The target was the dinitrogenase iron-molybdenum cofactor biosynthesis protein.

Target sequence, possibly a single domain: MKIAVSATDGNMDAMVDMRFGRCAYFVIVEVEGNEIKGYEAVRNPSTAAMRGAGIQAAQMVANKGAEVVIAGNVGPNAFDVLSGAGLKIVTGVGGVTVREAVQKYLNGELRETRTPTPPGFGRGWGRRMGKGRRW

Starting nanobody, numbered sequentially along the chain: QVQLQESGGGLVQAGGSLRLSCAASGRSDGLRAMAWFRQTPGKEREFVAAIIWRLGLTLYADSVKGRLTISRGNAKNTVSLQMNVLKPDDTAVYYCAALYRRDGVYHLYWGQGTQVTVSS

Predicted starting complex, target first:
Amino acid sequence: MKIAVSATDGNMDAMVDMRFGRCAYFVIVEVEGNEIKGYEAVRNPSTAAMRGAGIQAAQMVANKGAEVVIAGNVGPNAFDVLSGAGLKIVTGVGGVTVREAVQKYLNGELRETRTPTPPGFGRGWGRRMGKGRRW
Amino acid sequence: QVQLQESGGGLVQAGGSLRLSCAASGRSDGLRAMAWFRQTPGKEREFVAAIIWRLGLTLYADSVKGRLTISRGNAKNTVSLQMNVLKPDDTAVYYCAALYRRDGVYHLYWGQGTQVTVSS
Repeated sequence: MKIAVSATDGNMDAMVDMRFGRCAYFVIVEVEGNEIKGYEAVRNPSTAAMRGAGIQAAQMVANKGAEVVIAGNVGPNAFDVLSGAGLKIVTGVGGVTVREAVQKYLNGELRETRTPTPPGFGRGWGRRMGKGRRW
Repeated sequence: QVQLQESGGGLVQAGGSLRLSCAASGRSDGLRAMAWFRQTPGKEREFVAAIIWRLGLTLYADSVKGRLTISRGNAKNTVSLQMNVLKPDDTAVYYCAALYRRDGVYHLYWGQGTQVTVSS
């Protein structure tokens, strides 16, 4: 699977950027099981956008085939795009590197911010509203 | 309770076209996005296309860009997926999804799916 992380630079040792829409880079981390297989660094072109930066960033991340987004903050319009594309959204992550954030996610140490799934599909999507966020 | 009904699936030869439709019913407000996903046996459900309702913004998976087009349908809370230049790899069950915001919480609803089969 692919995990998109908002980052201050284009590598695994960069810090997670608190901003989703205007972060410097997205680091798209490829994972198999609990193993990091590689990454792609994508410069975020929306840093100069006067409006719609969160939407443009979310569109790009979704188009890269990411299934999970890790970031500090995600605005409502970006949230709509990511959620509408079926991505799992992890917010409130800061003070750690991209590598640390991905490892925490894989170890089950991070909690998703998401809507419930429809009955009968059995996906692991749960309701979590602000609970456990301390970043 | 939100219900989604897909239609338009079927059998088509490679290079052919189909048009899928989906209607959401049960709520008059709160719709934020509608999307198409697809699933082949033994694989996870994958994103195909979405439209963000308020903004009119469309999104596409790289594997379907230029061949599939999502648009609003003619009826209220309806989405269509025009599928052109179909490939055998497009064979899957296609699911409609609708994202609603209710009492500050986002809810994702799924349809029952419609089979698309592309023969070589």

All structures and binding effects described here came from computation, and none was measured.

The first step made two swaps in the nanobody's CDR2, L57N/L59Y. Both leucines had rested against the target's helical residue Q59, and L59 also reached target V81. Predicted binding was reduced, and the starting design remained the baseline. The variant could not be placed reliably on the target. A polar amide at 57 may have weakened the packing, or a ring at 59 may have been too large, but the two effects could not be separated.

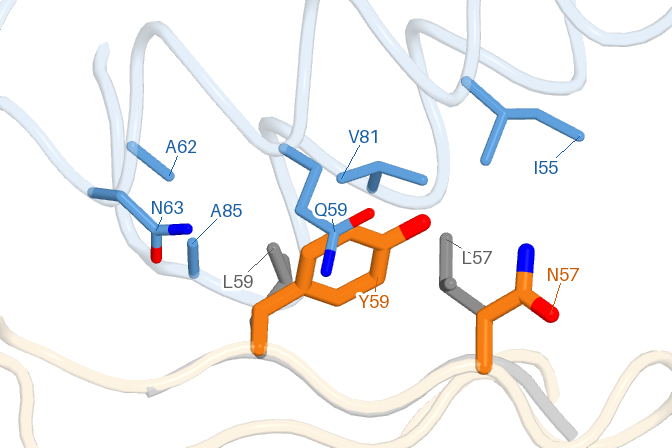
L57N/L59Y laid onto the baseline pose near target I55, Q59 and V81, with old side chains in gray, new ones in orange and target residues in blue. Dashes in these pictures mark polar contacts in a single prediction; only those that persist from model to model count as bonds in the text.

Next came A33R/H107S/L108D. A33, in CDR1, had only grazed target G84, while the CDR3 residues H107 and L108 had no lasting contact with the target. The combination was predicted to be deleterious and was dropped. No dependable binding mode emerged. One possible cause was a long arginine in the small space facing G84, although either CDR3 swap could have contributed.

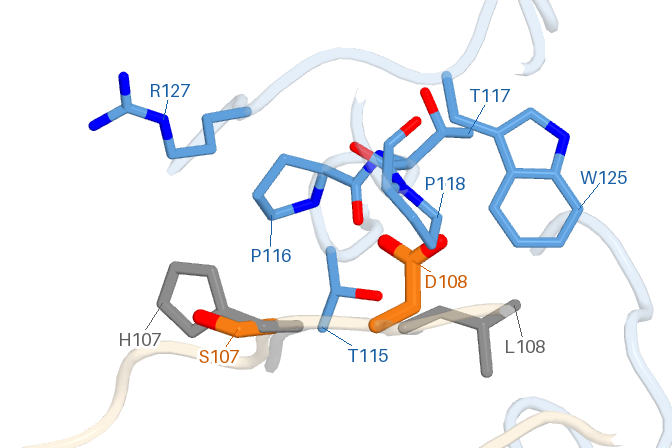
L108D and H107S laid onto the baseline pose near target T115, P116, W125 and R127.

Step 3 tested L55E alone, replacing a CDR2 leucine that lay against the target's I55. This reduced predicted binding, so the leucine stayed. The model was left unsure where the nanobody sat. A carboxylate is costly to strip of water, and an isoleucine neighbour probably offered it nothing in return.

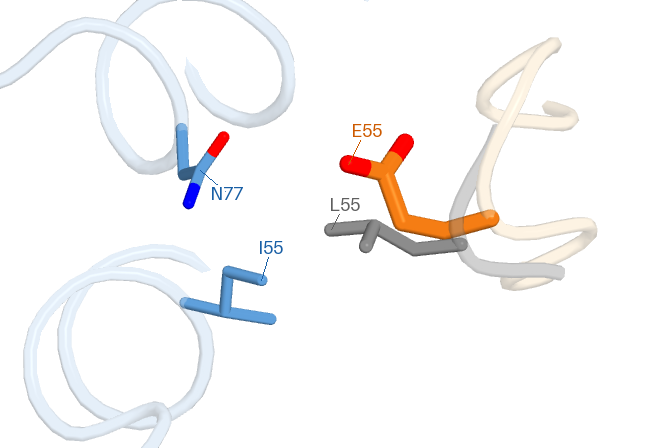
L55E beside target I55 and N77.

Step 4 changed three CDR2 residues through I52R/L55R/L59F. I52 had covered target D80 and V81, L55 had met target I55, and L59 had touched target Q59 and V81. The set was predicted to be deleterious, and the baseline stood. With no trustworthy pose, there was no evidence that either arginine paired with the acidic D80. Long, charged side chains may have suited this largely nonpolar packing poorly, and position 59 had again received a bulky ring.

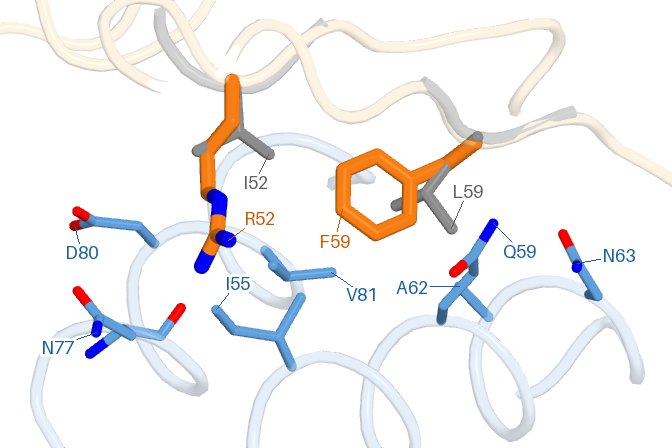
I52R and L59F laid onto the baseline pose near target I55, Q59, D80 and V81.

In step 5, H107N replaced a CDR3 histidine that had made no consistent contact with the target. Predicted binding improved, and the variant became the baseline. N107 formed a hydrogen bond to R114, in a target loop. The compact amide, which can both donate and accept hydrogen bonds, apparently fitted there better than the histidine ring had.

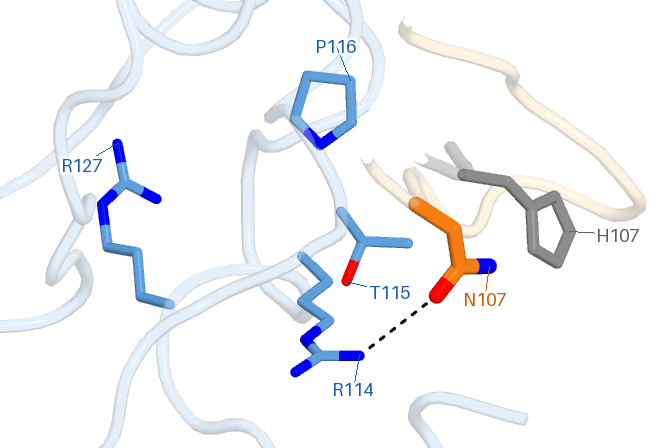
H107N near target R114, T115, P116 and R127.

The next swap, A33Q, was made at the CDR1 alanine that skimmed target G84. Predicted binding fell sharply, and the swap was discarded. No convincing complex was found. Glycine lets a partner come very close to a helix, so there was probably room for a methyl group and little more. Such crowding would also fit the earlier result for the variant containing A33R.

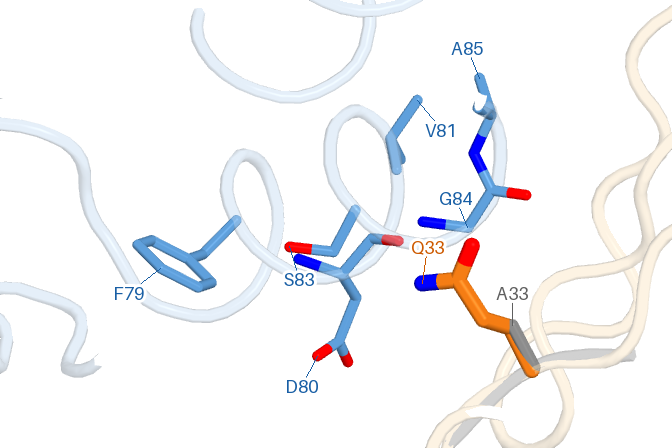
A33Q laid onto the baseline pose near target D80, S83, G84 and A85.

Step 7 paired L55F/L99R. In the baseline, L55 leaned on target I55 and N77, and L99, in CDR3, leaned on target S83. The pair was predicted to be deleterious and was not kept. F55 retained the leucine's partners, and R99 both packed against S83 and hydrogen-bonded to its backbone. However, the nanobody's framework residue F37 lost its contact with target A85. The larger side chains may have shifted the nanobody enough to cost more than the added hydrogen bond supplied.

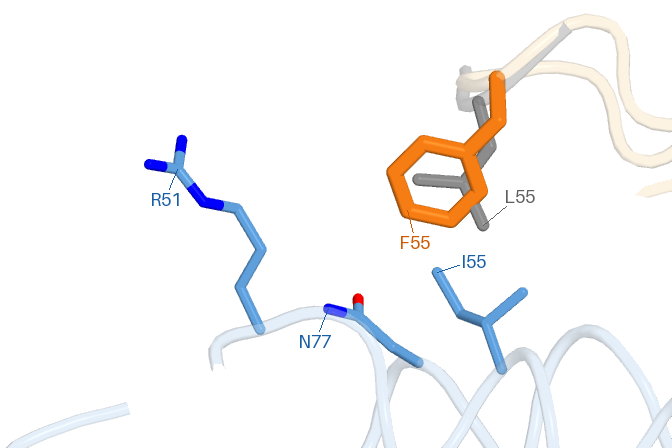
L55F near target R51, I55 and N77.

Step 8 was Y106F, in CDR3. The tyrosine had nestled against target F79, D80 and P116, hydrogen-bonded to D80, and made a backbone-to-backbone hydrogen bond with target R114. Predicted binding was greatly reduced, so Y106 was retained. The variant had no well-defined position on the target. Since phenylalanine lacks only the hydroxyl, the hydrogen bond to D80 was probably a key anchor that the ring alone could not replace.

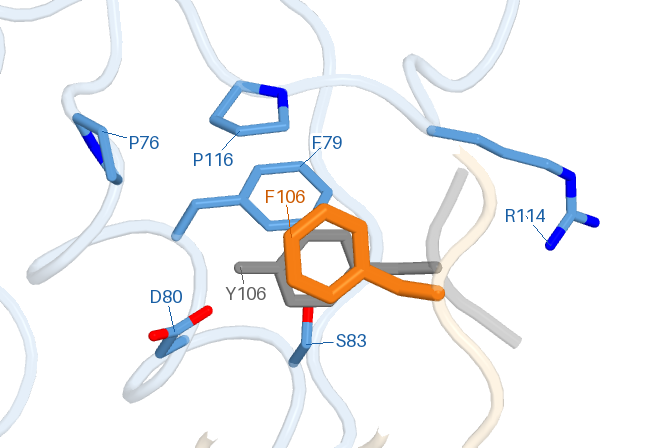
Y106F among target F79, D80, R114 and P116.

T58L followed, at a CDR2 threonine that had just brushed target Q59. The swap was predicted to be neutral, and the baseline did not change. L58 made no persistent target contact. This side chain seemed to point away from the interface, where extra hydrophobic surface had nothing to cover.

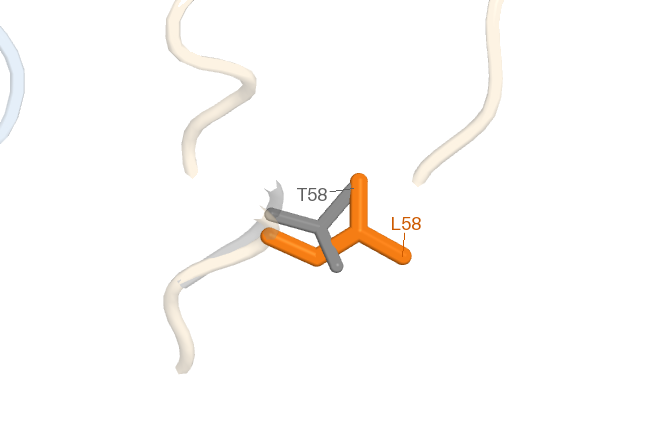
T58L, with no target residue close enough to be drawn.

Step 10 combined R32K/A35L/N107W. In CDR1, R32 had packed against target D80 and formed a salt bridge with it, and A35 had lightly touched target G84. N107 had supplied the hydrogen bond to target R114. The trio was predicted to be strongly deleterious and was set aside. Its pose was too uncertain to read. Lysine kept the charge but changed its geometry, leucine added bulk near G84, and tryptophan removed the amide that had bonded to R114. Any of these could have been responsible.

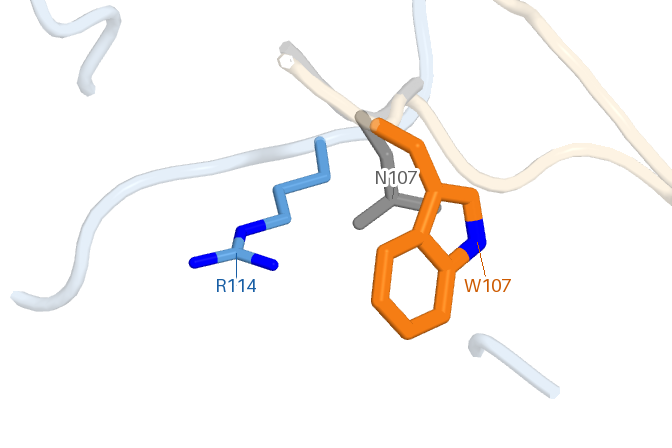
N107W laid onto the baseline pose beside target R114.

Step 11 returned to the CDR3 tyrosine with Y106A, changing the residue that linked target F79 and D80 to R114 and P116. Predicted binding was again much reduced, and the tyrosine stayed. No reliable complex was modelled. Alanine removed both ring and hydroxyl, and together with Y106F this suggested that the site needed a polar group delivered to D80 by a side chain of the right reach.

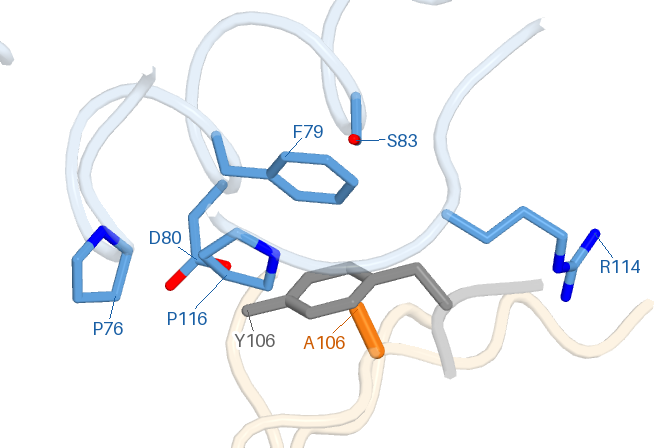
Y106A among target F79, D80, R114 and P116.

In step 12, L59S altered the CDR2 leucine lying on target Q59 and V81. This proved heavily deleterious in the prediction and was not adopted. The nanobody could no longer be positioned with confidence. Serine was probably too short and polar to cover that stretch of helix. Variants with tyrosine or phenylalanine here had also fared poorly, though alongside other swaps, so a medium-sized aliphatic side chain appeared the best fit.

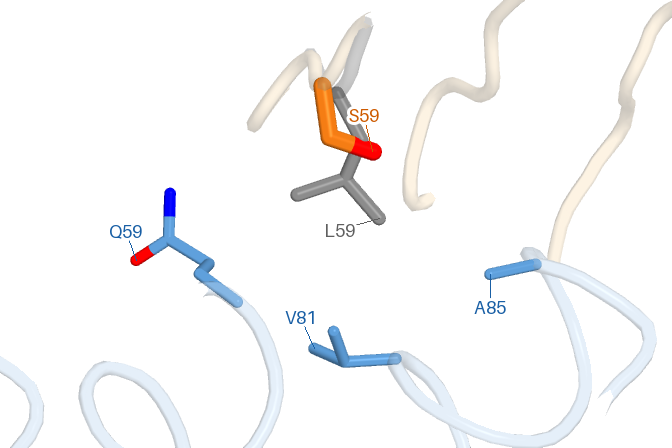
L59S laid onto the baseline pose near target Q59, V81 and A85.

Step 13 introduced G30S/L108H. G30, in CDR1, had no regular target contact, and L108, in CDR3, made only glancing contact with target S83 in this baseline. The pair was predicted to be beneficial, and both swaps joined H107N in the new baseline. H108 hydrogen-bonded to the backbone of S83, something a leucine side chain cannot do, while S30 stayed clear of the target. The new bond was the more visible explanation, but an effect of serine on the shape of CDR1 could not be excluded.

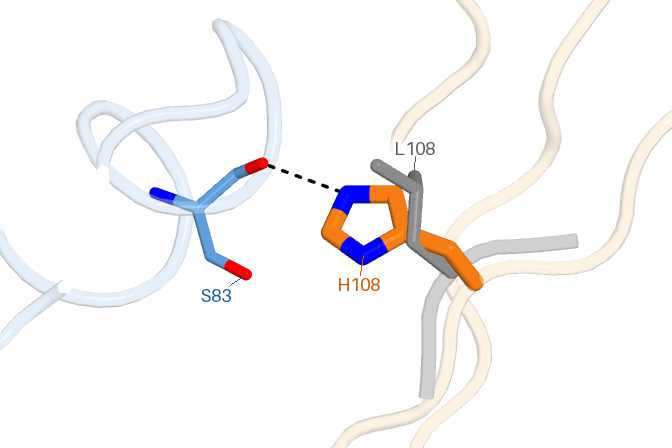
L108H beside target S83.

R32Y/L57Q came next. R32 had held the salt bridge to target D80, and L57 was resting on target Q59 and V81. A large reduction in predicted binding followed, leaving the baseline as it was. The variant yielded no credible pose. Tyrosine removed a positive charge beside D80, and glutamine made a nonpolar contact polar, as asparagine had in the first step. Either change might have caused the loss.

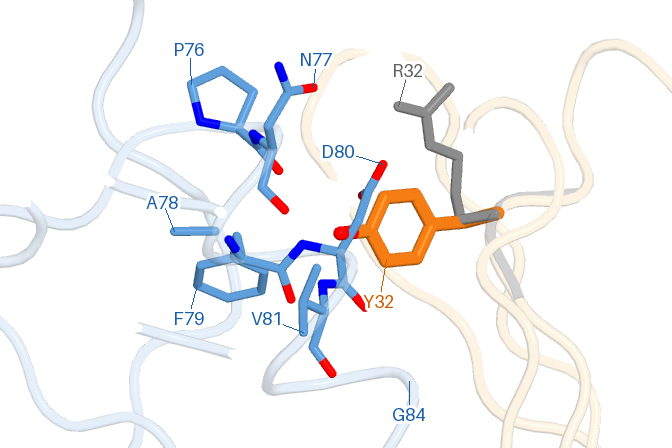
R32Y laid onto the baseline pose near target P76, N77, D80 and V81.

Step 15 tried W53V, at a CDR2 tryptophan with no stable contact to the target. Predicted binding was essentially unchanged, and the swap was not taken up at this step. V53 did not engage the target either, which suggested that the large ring had contributed little to the interface.

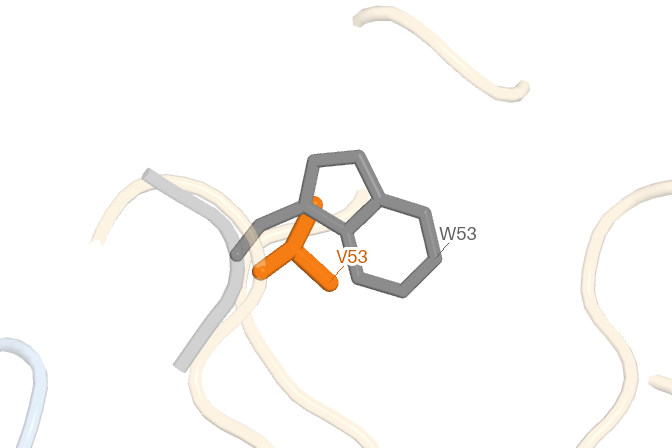
W53V, with no target residue near enough to be shown.

Step 16 used that swap within W53V/L55A/R101V. Neither W53 nor the CDR3 residue R101 had touched the target consistently, whereas L55 had packed against target I55. Predicted binding was improved, and all three swaps entered the baseline. A55 now only skimmed I55, and both valines remained out of contact. Elsewhere, the backbone of the nanobody's G104 gained a hydrogen bond to target T115, while R32 lost its salt bridge to target D80. Because W53V alone had been neutral, the gain probably involved L55A, R101V or the combination. The swapped residues' own contacts did not explain it, although CDR3 may have settled more closely against the target loop.

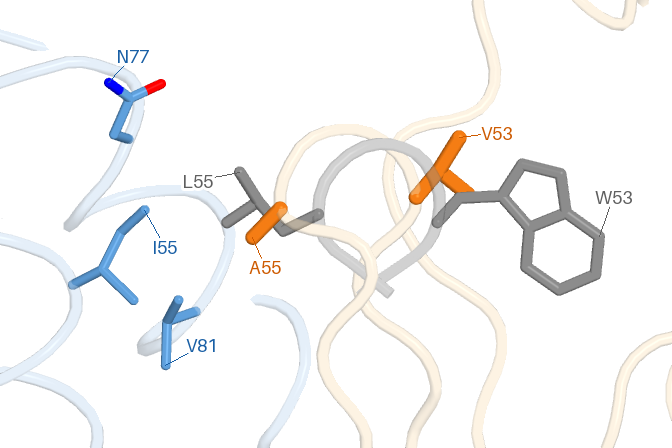
L55A and W53V near target I55, N77 and V81.

Step 17 made L57D/T58L in CDR2, where L57 lay against target Q59 and T58 had no sustained contact. The pair was predicted to be severely deleterious and was rejected. D57 formed a hydrogen bond to Q59 and L58 remained away from the target, but the bond between the nanobody's G104 and target T115 disappeared. T58L had been neutral on an earlier baseline, making the aspartate the likelier cause. A hydrogen bond from a charged group apparently did not make up for leucine's packing, and all three variants with a polar residue at 57 had lost ground.

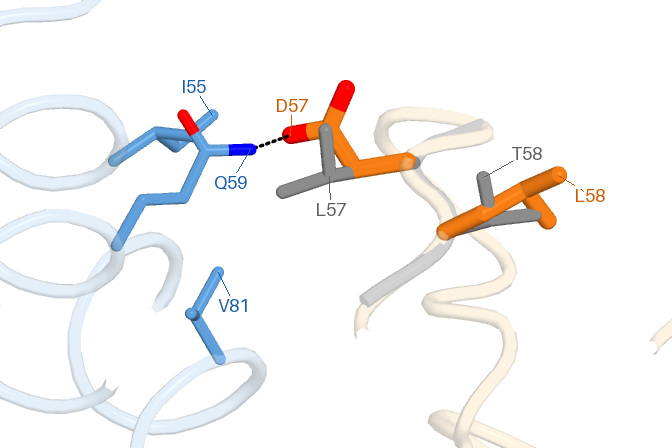
L57D/T58L near target I55, Q59 and V81.

The best design overall was the baseline from step 16, carrying G30S/W53V/L55A/R101V/H107N/L108H. Its predicted binding was greatly improved over the start, and its interface was modelled with confidence.

Final nanobody: QVQLQESGGGLVQAGGSLRLSCAASGRSDSLRAMAWFRQTPGKEREFVAAIIVRAGLTLYADSVKGRLTISRGNAKNTVSLQMNVLKPDDTAVYYCAALYVRDGVYNHYWGQGTQVTVSS

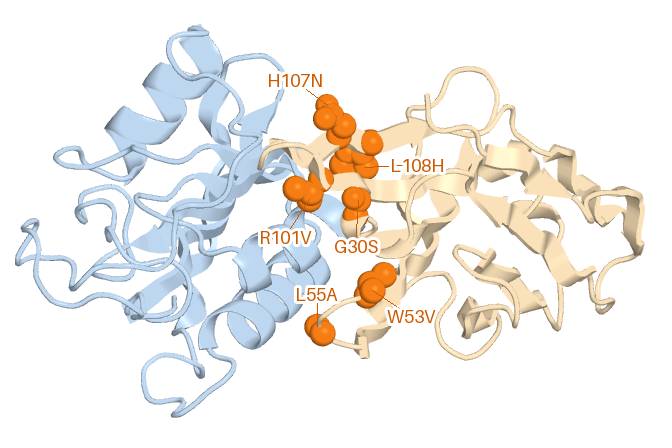
The whole final complex, with the target in pale blue, the nanobody in pale orange and side chains that differ from the start as orange spheres.

The predictions favored a binder anchored on target D80 and the loop from R114 to P116. Tyrosine at nanobody position 106 was the clearest requirement, packing against target F79, D80 and P116 and hydrogen-bonding to D80. In the final model, the nanobody's R32 still packed against D80, while its R54 provided the salt bridge. The rest of CDR3 was best served by uncharged hydrogen-bonding groups: N107 to target R114, H108 to the backbone of target S83, and the G104 backbone to target T115. Nanobody V105 and L99 added packing on target R114 and S83, respectively.

Along the target's helices, the predictions favored moderate-sized nonpolar side chains, with nanobody I52 over D80 and V81, and L57 and L59 against Q59. Framework F37 and F47 covered target A85, though neither was varied, and framework E44 remained an untested like-charge neighbour of target E67. Nanobody positions 53 and 58 tolerated substitution, and alanine sufficed at 55 in the final combination. The changes to avoid, on these predictions, were bulk facing target G84, especially at nanobody position 33, charge at 55, polar replacements at 57 or 59, and loss of the Y106 hydroxyl. A new hydrogen bond accompanied better predicted binding when it came from a position with little prior contact, but not when it came from one that already packed against the target.